Mutating a nanobody against 6-carboxy-5,6,7,8-tetrahydropterin synthase

A helix-borne tyrosine was the landmark of this site on 6-carboxy-5,6,7,8-tetrahydropterin synthase from Planctomycetota. The starting binder, a 120-residue nanobody, met it with a histidine and a tryptophan. All structures and binding outcomes here were computed, and none was measured.

Target sequence: MFTITVQSTFSAAHALSIAGQKETLHGHDFVTTVEIQGDRLDQDGLVCDFHTAKAALEAILDEFNNSNLNEIGPFNQPAGGINPTAENIAKYIYSEMHSRLDAALEPHAKVTAVSVTESPGCATTYRP

Starting nanobody: QVQLQESGGGLVQPGGSLRLSCAASGFTFSSHKMYWVRQAPEKGLEWVSTIHPVIGWTYYKDSVKGRFTVSRDNAKNTLYLQMNSLKPEDAAQYYCATELYTLVGSREYRGQGTQVTVSS

Predicted starting complex, target first:
């Protein structure tokens, strides 16, 4: 089994609602890592082309970059919307990567994890 | 080829319920977000609800939140919209839709729609 990873960074602000109290808006440089796994290689000897995987990730992150996450989808629902925590950011990025890479990866490989590092030593990993 | 076919529309009294279905084929249904839009006479298309693949998050237009429930059955390649406490303002042609990614961008696909009529 082979695992490949692609990584990119986006800068964004968020204000979390915790116990009914909204934090002051603050920013982070989020580091995002996507794992893709396959037991078999394609005819070029690859699980997935790194440029294809990284371009998909960067397209997703460009929507978040230089933004207030609370004001953009999927986090911009009226009252009681989804909190833009590292956990929910990781889940969303997984869902988007899965959709974008479906044709390139099926049936021999799949996206297996997304990790979001909010600050050094503070990361969340989503595994479906 | 991508096909989306809605069913389950009909005539209902205010306060009544309907369940819409959308049969999907020609793409990997479980990998793509699905959504409902509607169009009343003399109005443009209005987004109603979205359900994300895998993670299962659901979103609703404010005016239907709490009354409508979107769901999906990946084994049957079917999208649903349960509509409760229907109001005259909900009367419209309802469409299911999806957005599929290509090498150069994305493309929206939408079905033929099913009519929902609410009469007093």
């Amino acid at each position: 089994m082979f695992t490949i990873t692609v990584q990119s960074t986006f800068s964004a602000a968020h204000a979390l609602s915790i116990a009914g109290q909204k934090e002051t808006l603050h920013g982070h440089d989020f580091v995002t890592t996507v794992e893709i796994q396959g037991d078999r290689l394609d005819q070029d000897g690859l699980v997935c082309d790194f440029h294809t995987a990284k371009a998909a990730l960067e397209a997703i992150l460009d929507e978040f970059n230089n933004s207030n996450l609370n004001e953009i989808g999927p986090f911009n629902q009226p009252a009681g919307g989804i909190n833009p925590t590292a956990e929910n950011i990781a889940k969303y990025i997984y869902s988007e990567m899965h959709s974008r890479l479906d044709a390139a990866l099926e049936p021999h490989a799949k996206v297996t994890a997304v990790s979001v590092t909010e600050s050094p030593g503070c990361a969340t990993t989503y595994r479906p | 080829q991508v096909q989306l076919q809605e069913s389950g529309g009909g005539l209902v009294q205010p306060g009544g319920s309907l369940r819409l279905s959308c049969a999907a084929s020609g793409f990997t249904f479980s990998s793509h977000k699905m959504y409902w839009v509607r169009q009343a006479p003399e109005k443009g298309l209005e987004w109603v609800s979205t359900i994300h693949p895998v993670i299962g998050w659901t979103y609703y237009k404010d005016s239907v939140k709490g009354r409508f429930t979107v769901s999906r059955d990946n084994a049957k390649n079917t999208l649903y919209l349960q509509m409760n406490s229907l109001k005259p303002e909900d009367a419209a042609q309802y469409y299911c839709a999806t957005e599929l990614y290509t090498l150069v961008g994305s493309r929206e696909y939408r079905g033929q729609g099913t009519q929902v009529t609410v009469s007093s």

Numbering runs sequentially along each chain, not by an antibody scheme. At the start, the binder's CDR2 lay against the target helix carrying that tyrosine, Y92, and a nearby loop containing P74. Binder S31 in CDR1 and Y101 in CDR3 sat farther along, around target H98 to D102.

1. S31Y+Y101W appeared to boost predicted binding. Binder S31 had hydrogen-bonded to target H98 and D102. Y31 gave up those bonds but lay against H98, D102, A103 and E106, and kept the backbone hydrogen bond to S99. Binder W101 rested on target R100, as the tyrosine had. Broader coverage by Y31 is a plausible reason, but neither mutation was tested alone. Both went into the working design.

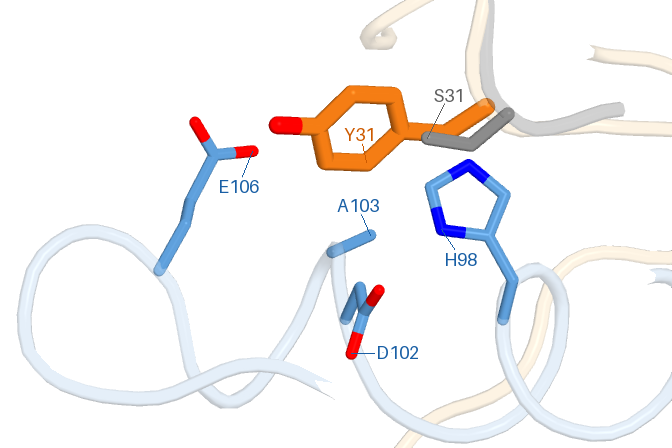
S31Y beside target H98, D102, A103 and E106, with the old side chain gray, the new one orange and target residues blue. Here and below, any dashes link polar atoms that lie close in one sampled model; the discussion ignores those that don't recur across predictions.

2. The P53L+W57S mutant's predicted affinity was far lower than the working design's. Binder P53 had only grazed target S95, H98 and S99, whereas W57 had spanned P74, I82, N88, K91 and Y92. The mutant could not be placed reliably on the target. Losing the broad indole ring seems the likelier cause, though the leucine may have contributed.

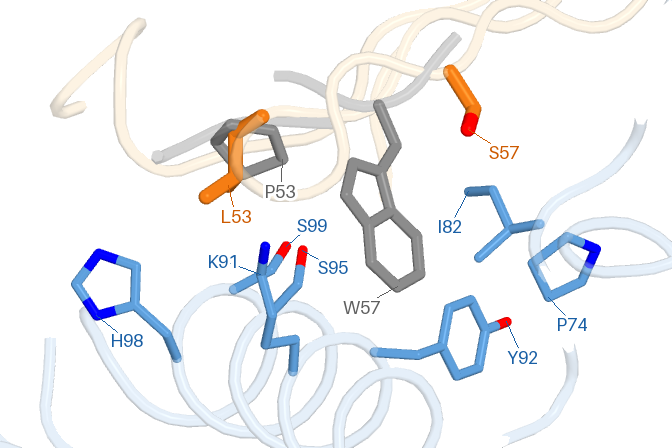
P53L+W57S with target P74, I82, K91, Y92, S95, H98 and S99.

3. Per the model, binding moved downward after T28S. Binder T28, in CDR1, had made no lasting contact with the target, and the serine mutant had no dependable binding geometry. The contacts did not explain why removing one methyl group mattered.

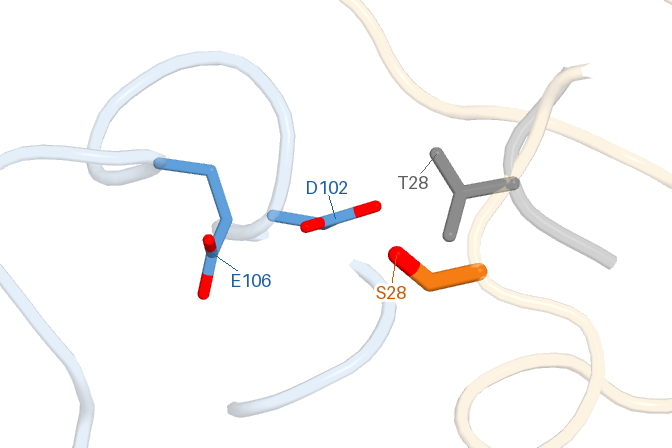
T28S with target D102 and E106.

4. With W101Q, the binder was expected to hold the target far less avidly. The CDR3 tryptophan had leaned on target R100, and with glutamine the complex became uncertain. An aromatic face can lie along an arginine side chain, which a small, flexible amide probably did less well.

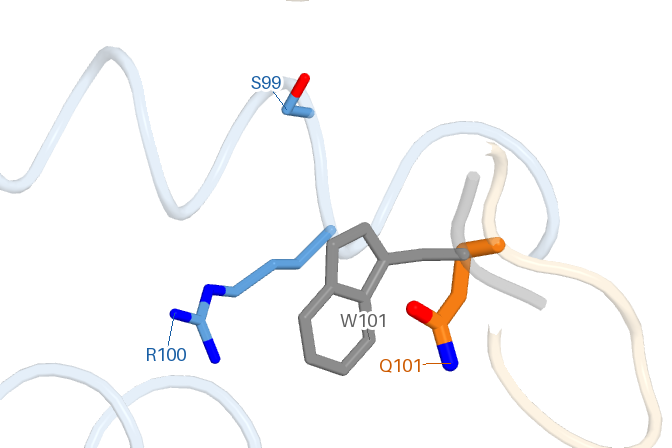
W101Q near target S99 and R100.

5. In the prediction, W101D rendered the binder much less sticky toward the target. Aspartate could in principle pair with target R100, but no trustworthy arrangement emerged to replace the tryptophan's contact. Opposite charge was apparently no substitute for a large ring, and W101 stayed.

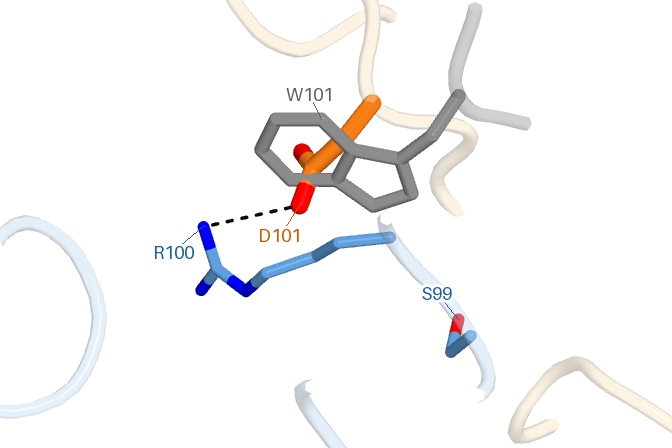
W101D near target S99 and R100.

6. H52V appeared to strengthen computed binding. In CDR2, the histidine had touched target Y92 and hydrogen-bonded to S95, while valine kept only the Y92 contact. A compact nonpolar side chain may have suited the tyrosine ring better, since burying a polar group can cost more than its hydrogen bond repays. H52V was carried forward.

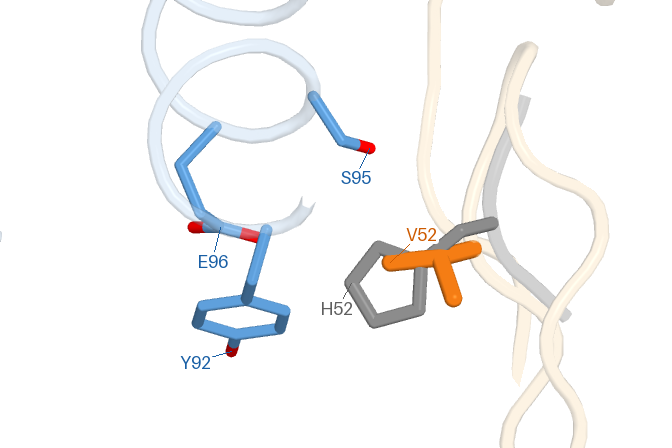
H52V with target Y92, S95 and E96.

7. The W57D mutant's modelled affinity was far below that of the working design. Binder W57 had bridged target loop residues P74, F75 and I82 and helix residues N88, K91 and Y92. With aspartate, no convincing complex was found. A short, charged side chain presumably could not fill this largely nonpolar space, and here the loss traced to position 57 alone.

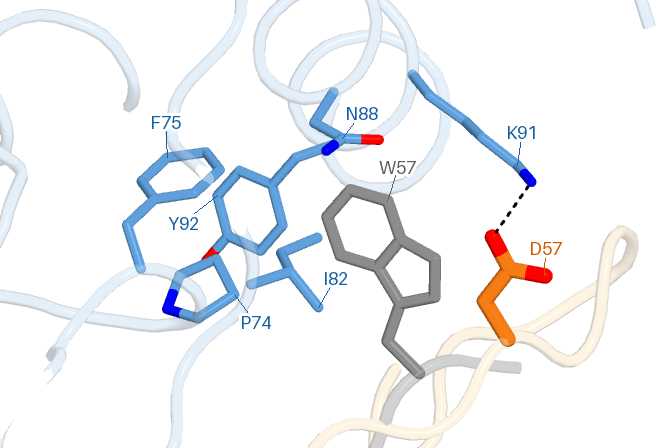
W57D among target P74, F75, I82, N88, K91 and Y92.

8. After P53G, predicted binding moved upward. The proline's backbone had been hydrogen-bonded to target S95 in the working design. Glycine only brushed S95, but neighboring binder V54 now pressed against it and made a backbone hydrogen bond of its own. Binder H32 also gained contact with target S99, while binder L103 lost target T52 and A104. Glycine's flexibility may have let CDR2 settle better against the helix, and the mutation was kept.

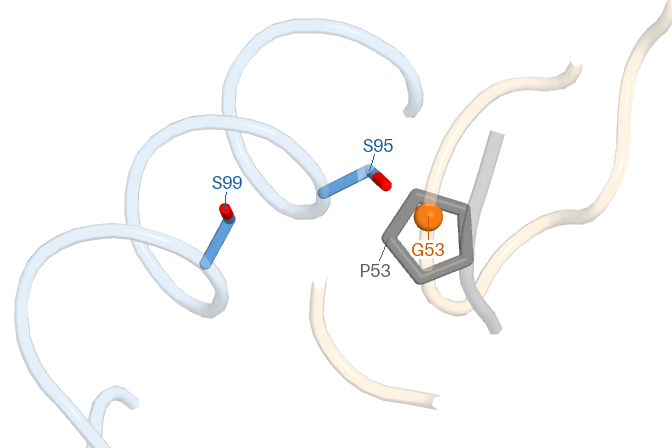
P53G beside target S95 and S99.

9. With Y59I, the binder was predicted to bind less avidly. This CDR2 tyrosine had covered G73 and P74 in the target loop, but isoleucine reached only P74. Binder W101 also lost its contact with target A59. Hydrophobicity alone seemed insufficient where a flat ring had lain along the loop, so Y59 remained.

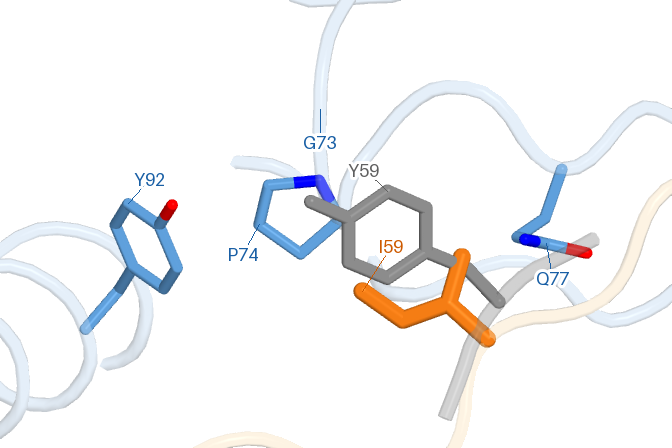
Y59I with target G73, P74, Q77 and Y92.

10. V52I+W57Q made the modelled binder far less sticky. Binder V52 had sat on target Y92, and W57 had joined that same tyrosine to the loop around P74. The mutant's position was too uncertain to assign contacts. The result matched the earlier replacements of W57, although the effect of V52I could not be separated out.

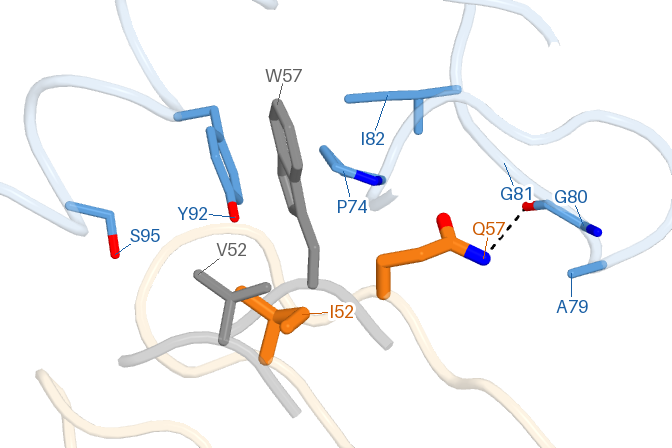
V52I+W57Q with target P74, A79, G80, G81, I82, Y92 and S95.

11. T102S+V104T appeared to boost predicted binding greatly. Neither CDR3 position touched the target consistently, before or after. Elsewhere, binder H32 stopped packing against target S99, and binder E99 came close to target E63, a normally unfavorable meeting of like charges. These contacts did not account for the gain. A change in CDR3's preferred shape is possible, but neither mutation can be credited alone. Both joined the working design.

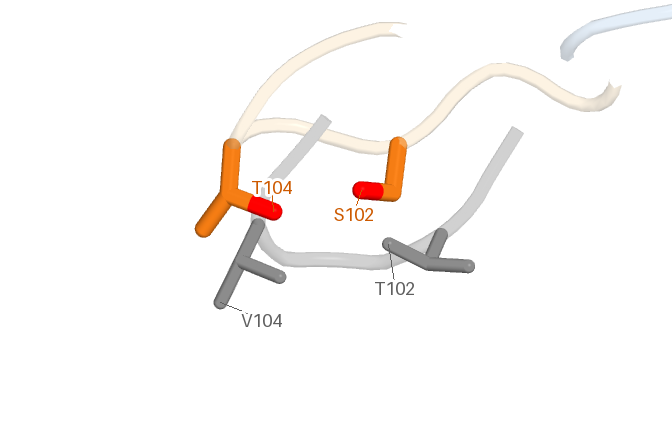
T102S+V104T, with no target residue near enough to be drawn.

12. The W101F mutant's computed affinity was lower than the working design's. By now binder W101 reached target A55, A56 and A59 as well as R100, and phenylalanine retained only R100. Binder L103 picked up target A104, and binder E99 moved away from target E63, evidently without making up the difference. The smaller ring probably could not span both the arginine and the alanine patch.

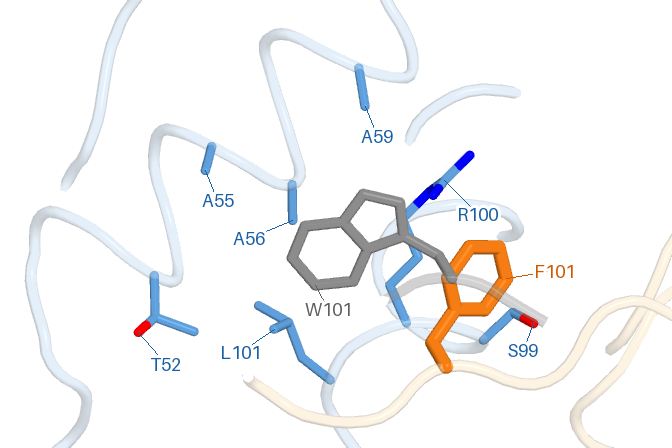
W101F with target T52, A55, A56, A59, S99, R100 and L101.

13. Per the model, binding moved sharply downward when W101D was tried on this later working design. Aspartate stayed against target R100 and formed a salt bridge with it, but lost A55, A56 and A59. Binder Y31 also lost target A103. Phenylalanine had given up the same alanines at less cost, which suggests that aromatic, nonpolar bulk was worth more here than an ion pair.

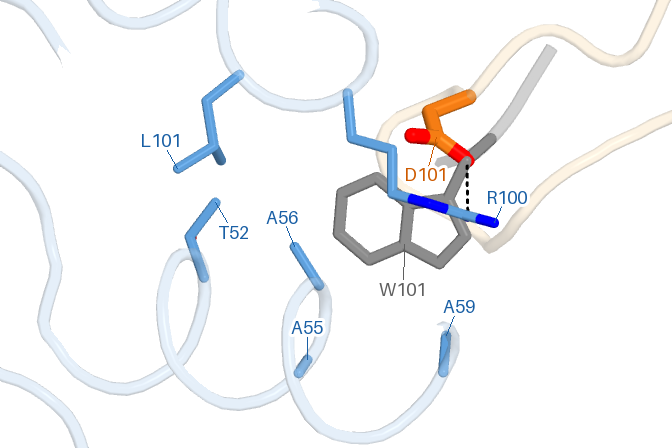
W101D with target T52, A55, A56, A59, R100 and L101.

14. With Y59R, the binder was expected to bind much less avidly. Arginine kept the tyrosine's contacts with target G73 and P74 but not Q77. Binder H32 lost its hydrogen bond to the backbone of target S99, and binder W101 lost target A55. Binder I55 and L103 gained target Y92 and A104, respectively, and binder E99 left target E63. A flexible, charged side chain on the loop may have shifted how the whole nanobody sat.

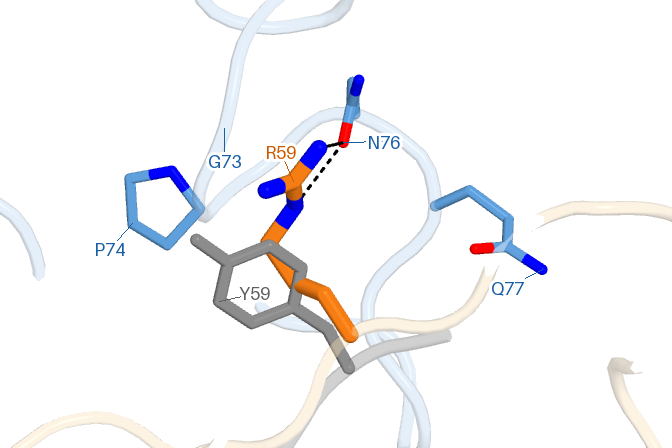
Y59R beside target G73, P74, N76 and Q77.

15. Y59P left the binder far less sticky in the prediction. The tyrosine had lain across target G73, P74 and Q77, and the proline mutant had no reliable placement. Proline removed both the aromatic ring and a backbone hydrogen-bond donor, so it may also have distorted the end of CDR2. The working design was unchanged.

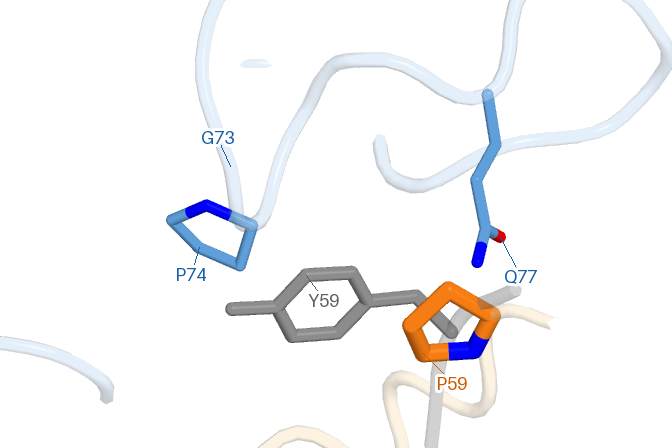
Y59P beside target G73, P74 and Q77.

The best design overall was mutant 11, carrying S31Y+H52V+P53G+Y101W+T102S+V104T. Its predicted binding was far better than the starting nanobody's, and its interface was modelled with confidence.

Final sequence: QVQLQESGGGLVQPGGSLRLSCAASGFTFSYHKMYWVRQAPEKGLEWVSTIVGVIGWTYYKDSVKGRFTVSRDNAKNTLYLQMNSLKPEDAAQYYCATELWSLTGSREYRGQGTQVTVSS

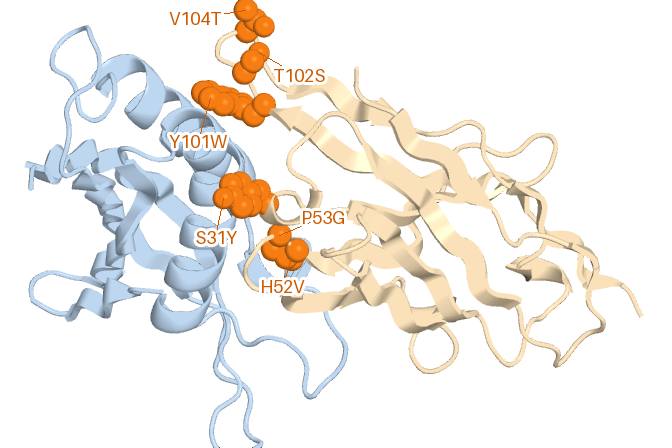
The whole final complex, with the target pale blue, the binder pale orange and side chains that differ from the start as orange spheres.

For this target, the predictions favored aromatic side chains spread across the site. Binder W57 bridged the target's P74 loop and Y92 helix, binder Y59 lay along that loop, and binder W101 covered target R100 and the alanine patch. Binder Y31 covered target H98, D102 and A103 and finally hydrogen-bonded to E106, though its contribution was never isolated.

Against the helix, the predictions preferred a small nonpolar valine at binder position 52 and glycine at 53. The favored design also had binder V54 and I55 on that helix, and binder K33 hydrogen-bonded to target Y92 and salt-bridged to E96, but those positions were not varied. In CDR3, S102 and T104 were favored as a pair despite making no lasting contact. The predictions argued against T28S and against every replacement tried for W57, Y59 or W101, whether smaller, polar or charged, even one that gained a salt bridge.